User: The surface this nanobody covers is a mostly helical patch, hydrophobic in places and charged in others, on a DED domain-containing protein from Bdelloidea.

Target: MDQNSLRLRTLLIDIGDKLSNDDRITLGFLLADDVPRRDLDTIARDKRTSMNIIWETLINRQKITPENVDYLILRLENIRRMDLVRQLKQYSSTVKSGNPVVKSSTSSDLFNRIDP

Starting nanobody: EVQVVESGGGLVQPGGSLRLSCAASGFTFSSLLKAMGWYRQAPGNQHERVAIIGDDGSTNYPDSVKGRFTISRDNAKNTGYLQMNSLKSEDTAVYYCAAIIRRGGTLMYWGQGTQVTVSS

Structure prediction before any mutation:
Amino acid sequence: MDQNSLRLRTLLIDIGDKLSNDDRITLGFLLADDVPRRDLDTIARDKRTSMNIIWETLINRQKITPENVDYLILRLENIRRMDLVRQLKQYSSTVKSGNPVVKSSTSSDLFNRIDP
Amino acid sequence: EVQVVESGGGLVQPGGSLRLSCAASGFTFSSLLKAMGWYRQAPGNQHERVAIIGDDGSTNYPDSVKGRFTISRDNAKNTGYLQMNSLKSEDTAVYYCAAIIRRGGTLMYWGQGTQVTVSS
């Protein structure tokens, strides 16, 4: 049993449950390079469809790993869901407890260019 | 550096019309502009999607504005437009343009917003 993979998936389920329908549609445009159009269309068309198909695609393509959720942090910042960003940064800090500096929160210049 | 600038907001009576413009700049090729969208926020509310148009011309509207609002884009000018017809008091909000641009990754850039007020 991979406990880090379970923690990541549990977190992603919770994040997905907190996304509004508007968030899901907007996020779909930001994921277009990395998620097949069919899967993006599915979550846009049916408001009750779990985000899990999207999360599993991103995990399989290694855009999201237990050790690095920066890809998702940046995109949640883009859509102005700073509550979810804080949740992800807290998770990332916990996973990297041997190194308490949270590099997911500060190091990308793209994070600083999103603030409307 | 990417810039997004809205214009065209103002005061309008119920039933009236208004056209918003959004100019995006600071990137090399129009093909990098993957989508443009309009969002609105009234005081005390969350942002609401109003319209998105993709680079393939596809559009997306919530039921609250469908049939009344039309998004379009002029790729030669990297400019998007929102035509708002049959305006209602509940359409009163700050309207934000957003540009979705591919630059090493696909990210979203927001304007500063323009006020639309629908009032007698």

How do they meet?

Advisor: Every structure and outcome here is a computed prediction, plausible but not confirmed by measurement. Numbering is sequential along each chain, with no antibody scheme.

The binder's A35, I52 and I100 gather on target F29, while L107, M108 and W110 lie around target N78. Binder R49, D56 and R102 form salt bridges with target D22, R37 and D33, respectively. Each round edits the best design so far, called the template.

User: What does L107->Y do in CDR3?

Advisor: It ranks about level with the template, which stays. Leucine rests against target L74 and N78, whereas tyrosine keeps only L74. Binder W110 gains target I79 as binder I100 loses target L30, so the changes may offset each other.

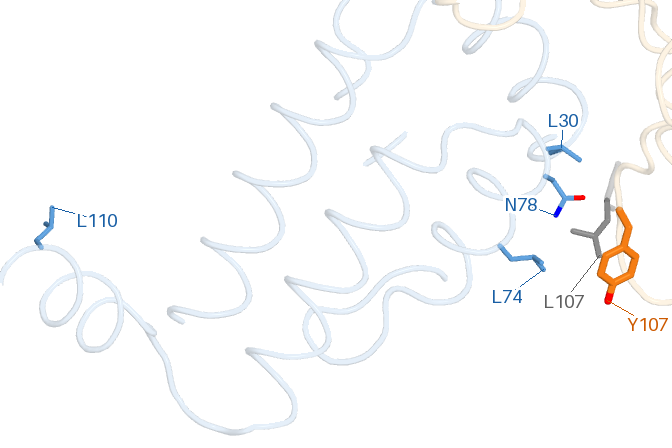
L107->Y, with the old side chain gray, the new one orange, and target L30, L74, N78 and L110 blue. Here and below, any dashes link polar atoms that lie close in one sampled model; the description keeps to bonds found in a majority of the models.

User: And T106->Y next door?

Advisor: Predicted binding is essentially unchanged, so threonine stays. Threonine touches target L30 and hydrogen-bonds to D33. Tyrosine gives up that bond but spreads across target L30, A32 and D33, which perhaps compensates for it and for some packing lost by binder R102 and L107.

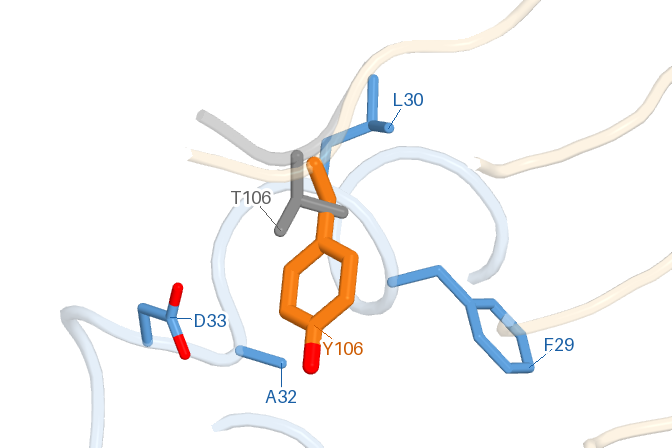
T106->Y beside target F29, L30, A32 and D33.

User: What about N60->H in CDR2 together with L107->S?

Advisor: The pair is superior by the score and becomes the template. Histidine settles against target I25, which asparagine only grazes, while the small serine gives up leucine's packing on target L74 and N78. The pose shifts: binder R49 replaces Y39 as hydrogen-bond partner of target T26, binder I52 reaches T26 too, and binder M108 loses its backbone bond to target N78. This round alone cannot apportion the credit.

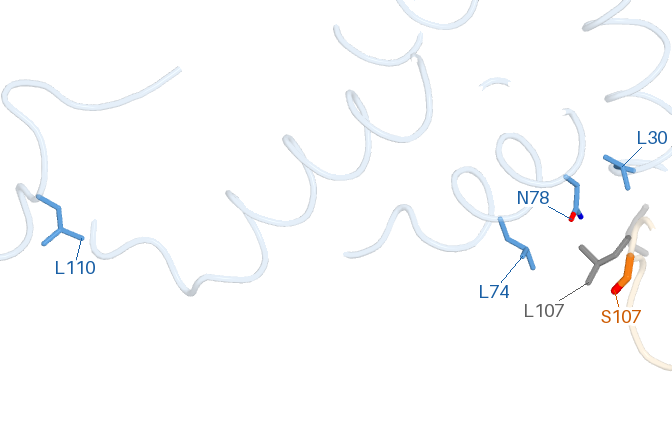
L107->S with target L30, L74, N78 and L110.

User: How do D56->L in CDR2 and T106->A fare?

Advisor: They rank lower and are dropped. Leucine cannot keep aspartate's salt bridge to target R37, and alanine still touches target L30 but has no hydroxyl to offer D33. Either lost polar contact could be responsible.

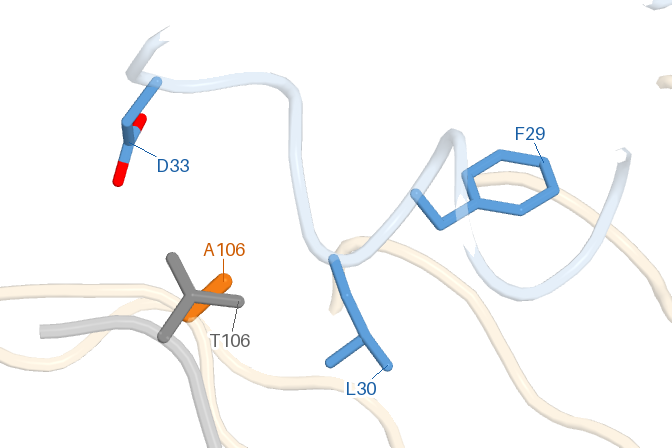
T106->A near target F29, L30 and D33.

User: What happens with K34->M in CDR1 plus S107->N?

Advisor: This is expected to be a weaker binder, so the template stands. Like lysine, methionine only brushes target F29, now along with A32. Asparagine stays as marginal to target L30 and N78 as serine. These faint contacts don't explain the decline.

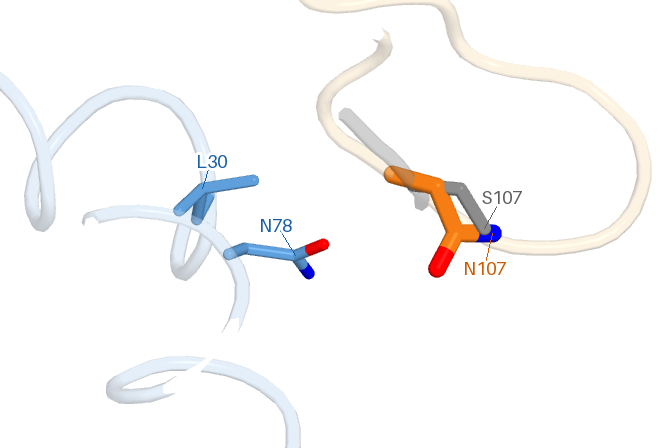
S107->N alongside target L30 and N78.

User: And I52->L in CDR2 with I100->N in CDR3?

Advisor: The variant is far inferior by the score and is discarded. In the template, I52 lies on target T26 and F29, and I100 on target F29 and L30. The variant cannot be placed reliably, so its contacts are unknown. A polar amide may suit that hydrophobic patch poorly, or leucine's different branching may spoil the fit.

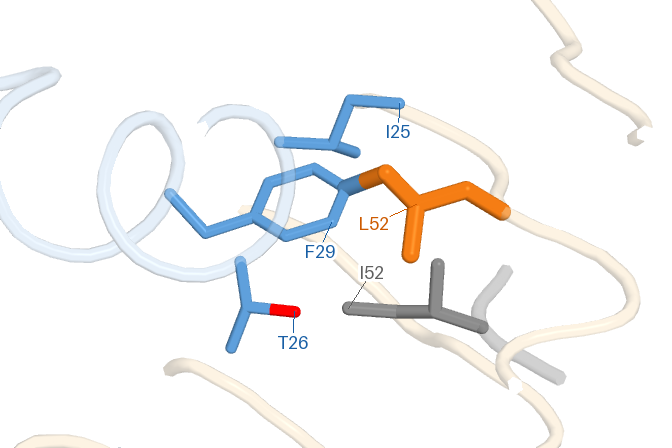
I52->L with target I25, T26 and F29.

User: What of I52->T combined with M108->E in CDR3?

Advisor: They are predicted to impair binding severely, and neither is kept. The template's methionine lies across target T26, L30, N78 and I79, and the variant has no dependable pose. Putting a charge on that partly greasy surface could be costly, as could making position 52 smaller and more polar beside target F29.

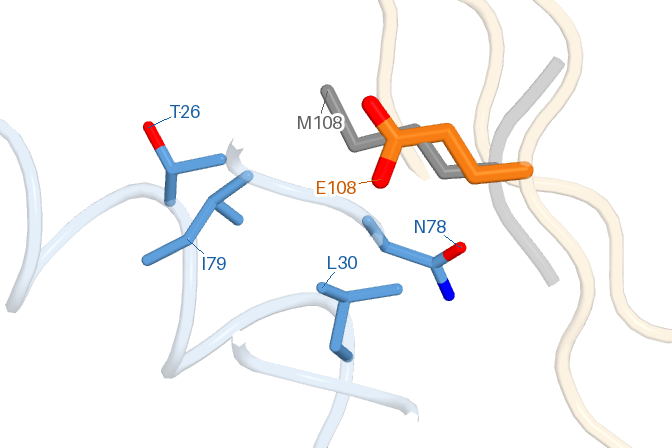
M108->E, overlaid on the earlier design's pose, with target T26, L30, N78 and I79.

User: How does A35->F in CDR1 do?

Advisor: It ranks far lower, so alanine remains. Alanine's methyl group sits directly against target F29. There is probably no room for a ring, although the variant's placement is too uncertain to show a clash.

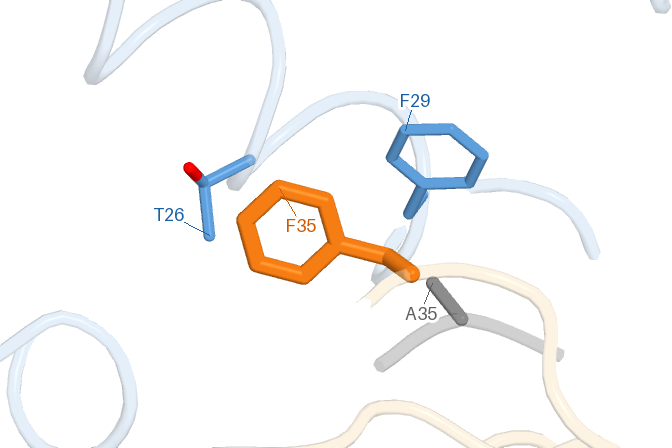
A35->F beside target T26 and F29.

User: And G54->N in CDR2?

Advisor: It is expected to be a much weaker binder and is set aside. Glycine only skims target F29, and with asparagine no trustworthy pose emerges. The loop may need the lack of a side chain here, or the backbone angles glycine allows.

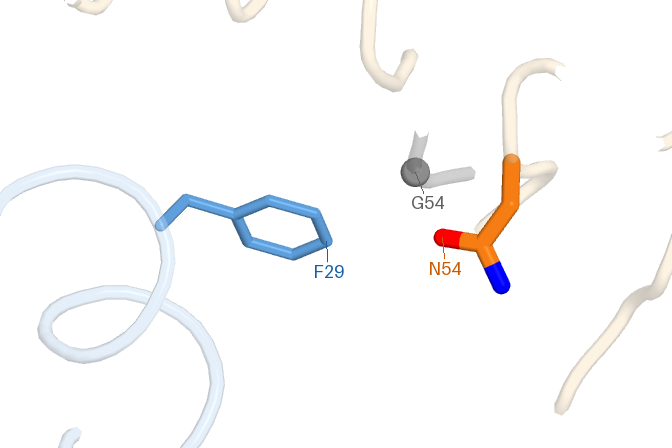
G54->N near target F29.

User: What does S107->L do?

Advisor: It is predicted to improve binding and enters the template. Serine hardly reaches target L30 and N78, whereas the restored leucine makes a hydrophobic contact with target L74. Backbone hydrogen bonds also form from binder T106 to target R75 and from binder M108 to target N78, suggesting a better seated CDR3. The template now differs from the start only by N60->H, so the earlier gain can be credited to histidine.

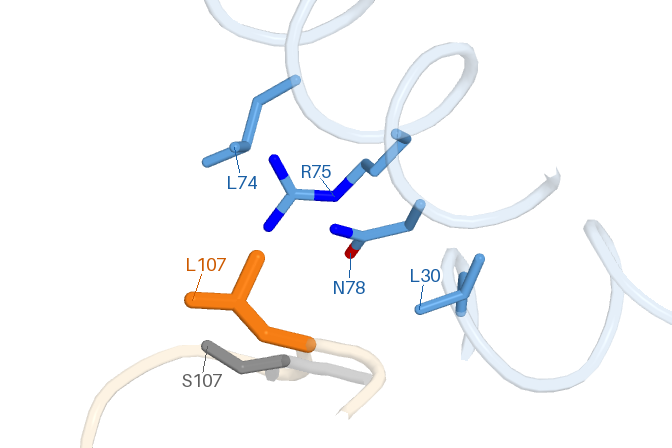
S107->L among target L30, L74, R75 and N78.

User: What about I52->S?

Advisor: It ranks far below the template and is dropped. Its pose is unresolved, but serine presumably cannot replace isoleucine's nonpolar bulk against target T26 and F29. As a lone edit, it shows that position 52 matters in itself.

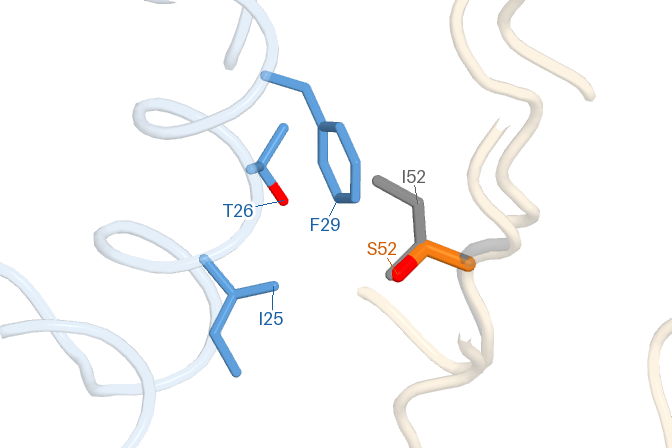
I52->S, superimposed on the earlier design's pose, with target I25, T26 and F29.

User: And G54->D together with L107->F?

Advisor: The pair is greatly inferior by the score and is not carried forward. Aspartate presses on target F29, and phenylalanine extends from target L74 to R75 and N78. However, binder R49 loses its hydrogen bonds to target T26 and the D22 backbone, and binder I52 leaves T26. Trouble at position 54 would agree with G54->N, but phenylalanine may contribute too.

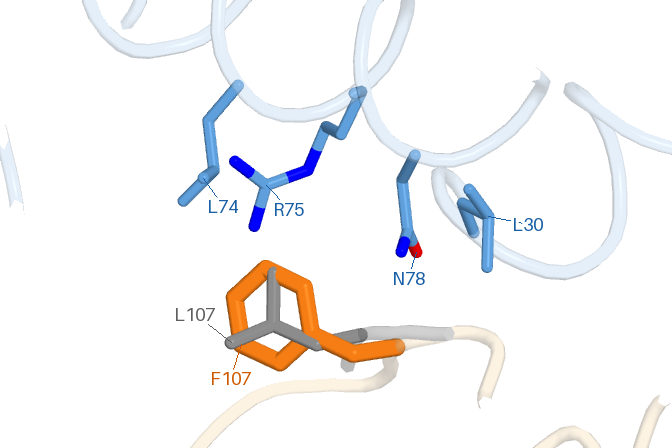
L107->F with target L30, L74, R75 and N78.

User: How does T106->Q compare?

Advisor: It is predicted to impair binding, so threonine is retained. Glutamine still hydrogen-bonds to target D33, but loses the packing on target L30 and the backbone bond to R75. Since the tolerated tyrosine keeps L30 without bonding to D33, the hydrophobic contact may be the more valuable one.

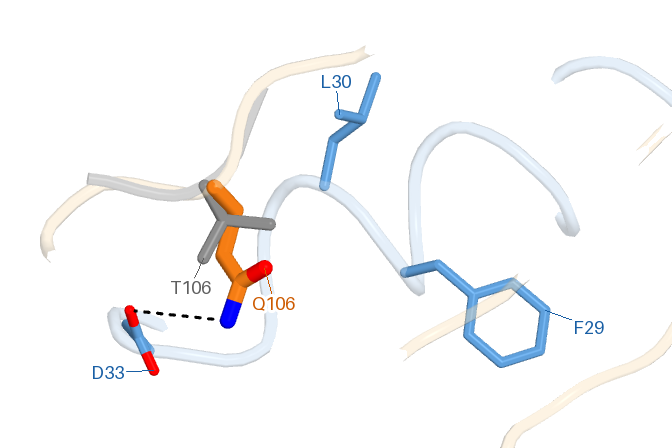
T106->Q beside target F29, L30 and D33.

User: What about F29->S, in the binder's own CDR1?

Advisor: It ranks higher and becomes the template. Neither side chain has a lasting contact with the target. Elsewhere, binder L107 gains target R75, while binder M108 loses target T26 and L30. An indirect effect on loop shape is possible, but the contacts leave the gain unexplained.

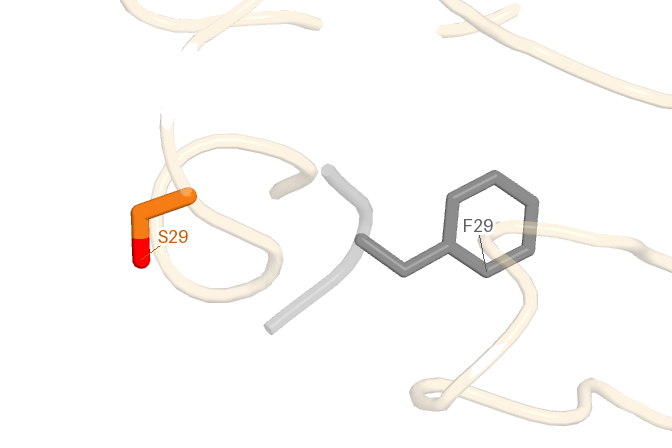
Binder F29->S, with the old binder laid onto the new pose and no target residue near enough to draw.

User: And K34->L with M108->L?

Advisor: This is expected to be a far weaker binder, and both edits are discarded. Position 34 remains on the fringe of target F29, now also skimming A32. Leucine at 108 keeps the packing and backbone bond with target N78 but misses I79, and binder L107 slips off target R75. Methionine's longer, flexible chain may fit better, though both rounds that replace K34 also rank lower, so the cause is ambiguous.

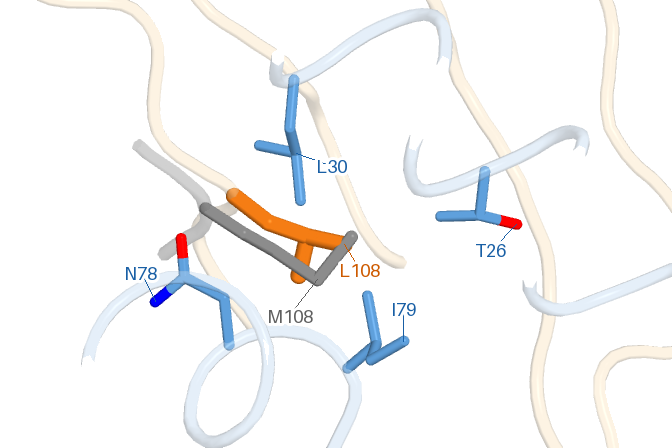
M108->L near target T26, L30, N78 and I79.

User: What does I52->F do?

Advisor: It is inferior by the score, so isoleucine stays. The ring keeps target T26 and F29 and adds I25, yet binder T106 and L107 both lose their hold on target R75. Extra bulk in CDR2 may nudge CDR3 out of place.

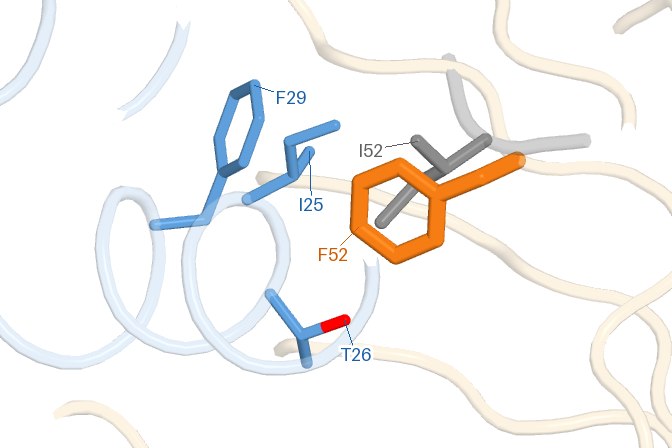
I52->F with target I25, T26 and F29.

User: And R102->E in CDR3?

Advisor: It ranks about the same, leaving the template unchanged. Arginine's salt bridge with target D33 gives way to two negative charges close together, which would normally be unfavorable. The contacts don't account for this tolerance, though water might screen the charges.

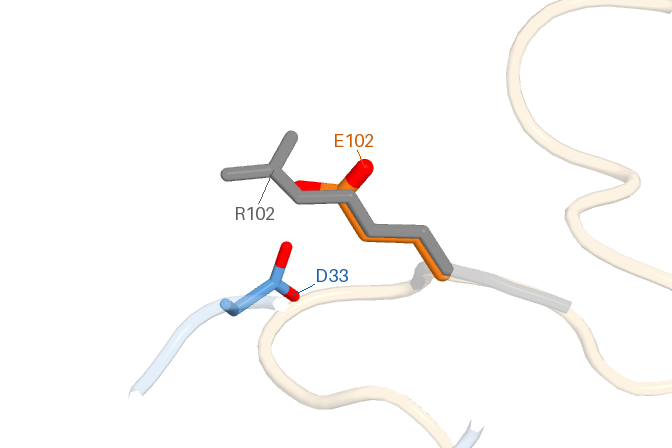
R102->E beside target D33.

User: Which design is best overall?

Advisor: The current template, carrying F29->S and N60->H. It ranks far higher than the start, and its interface is predicted with confidence.

Final nanobody: EVQVVESGGGLVQPGGSLRLSCAASGFTSSSLLKAMGWYRQAPGNQHERVAIIGDDGSTHYPDSVKGRFTISRDNAKNTGYLQMNSLKSEDTAVYYCAAIIRRGGTLMYWGQGTQVTVSS

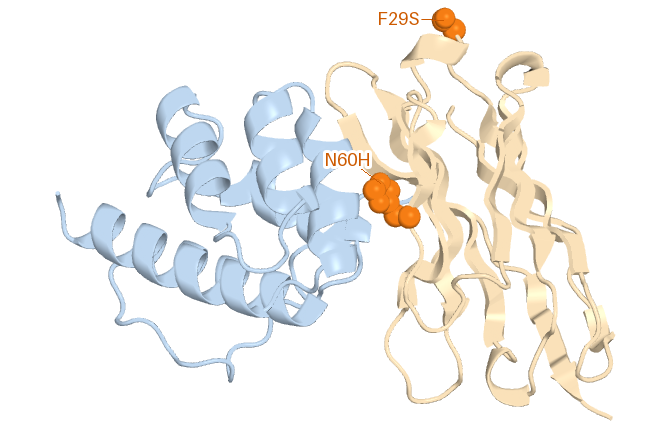
The whole final complex, with the target pale blue, the binder pale orange and the side chains from F29->S and N60->H as orange spheres.

User: What does this target want from a binder?

Advisor: The predictions favor a closely fitted nonpolar cluster around target F29 and L30: small alanine at binder 35, isoleucine at 52 and glycine at 54. Binder I100 belongs to this cluster, though it is never edited alone.

In CDR3, they favor a residue at 106 that reaches target L30, as threonine does, and a sizeable one at 107 against target L74, with leucine and tyrosine about equal. Binder M108 and the framework's W110 hydrogen-bond to target N78 and cover I79 and R80. The best design also pairs binder R49 with target D22 and T26, and binder D56 with target R37, while the salt bridge from binder R102 appears dispensable. Histidine is favored at binder 60, against target I25, and serine at binder 29, away from the interface.

The predictions argue against bulk at binder 35, replacing glycine at 54, a small polar or aromatic residue at 52, glutamine at 106 and serine at 107. Replacing binder K34, D56, I100 or M108 also looks risky, although that evidence comes only from paired edits.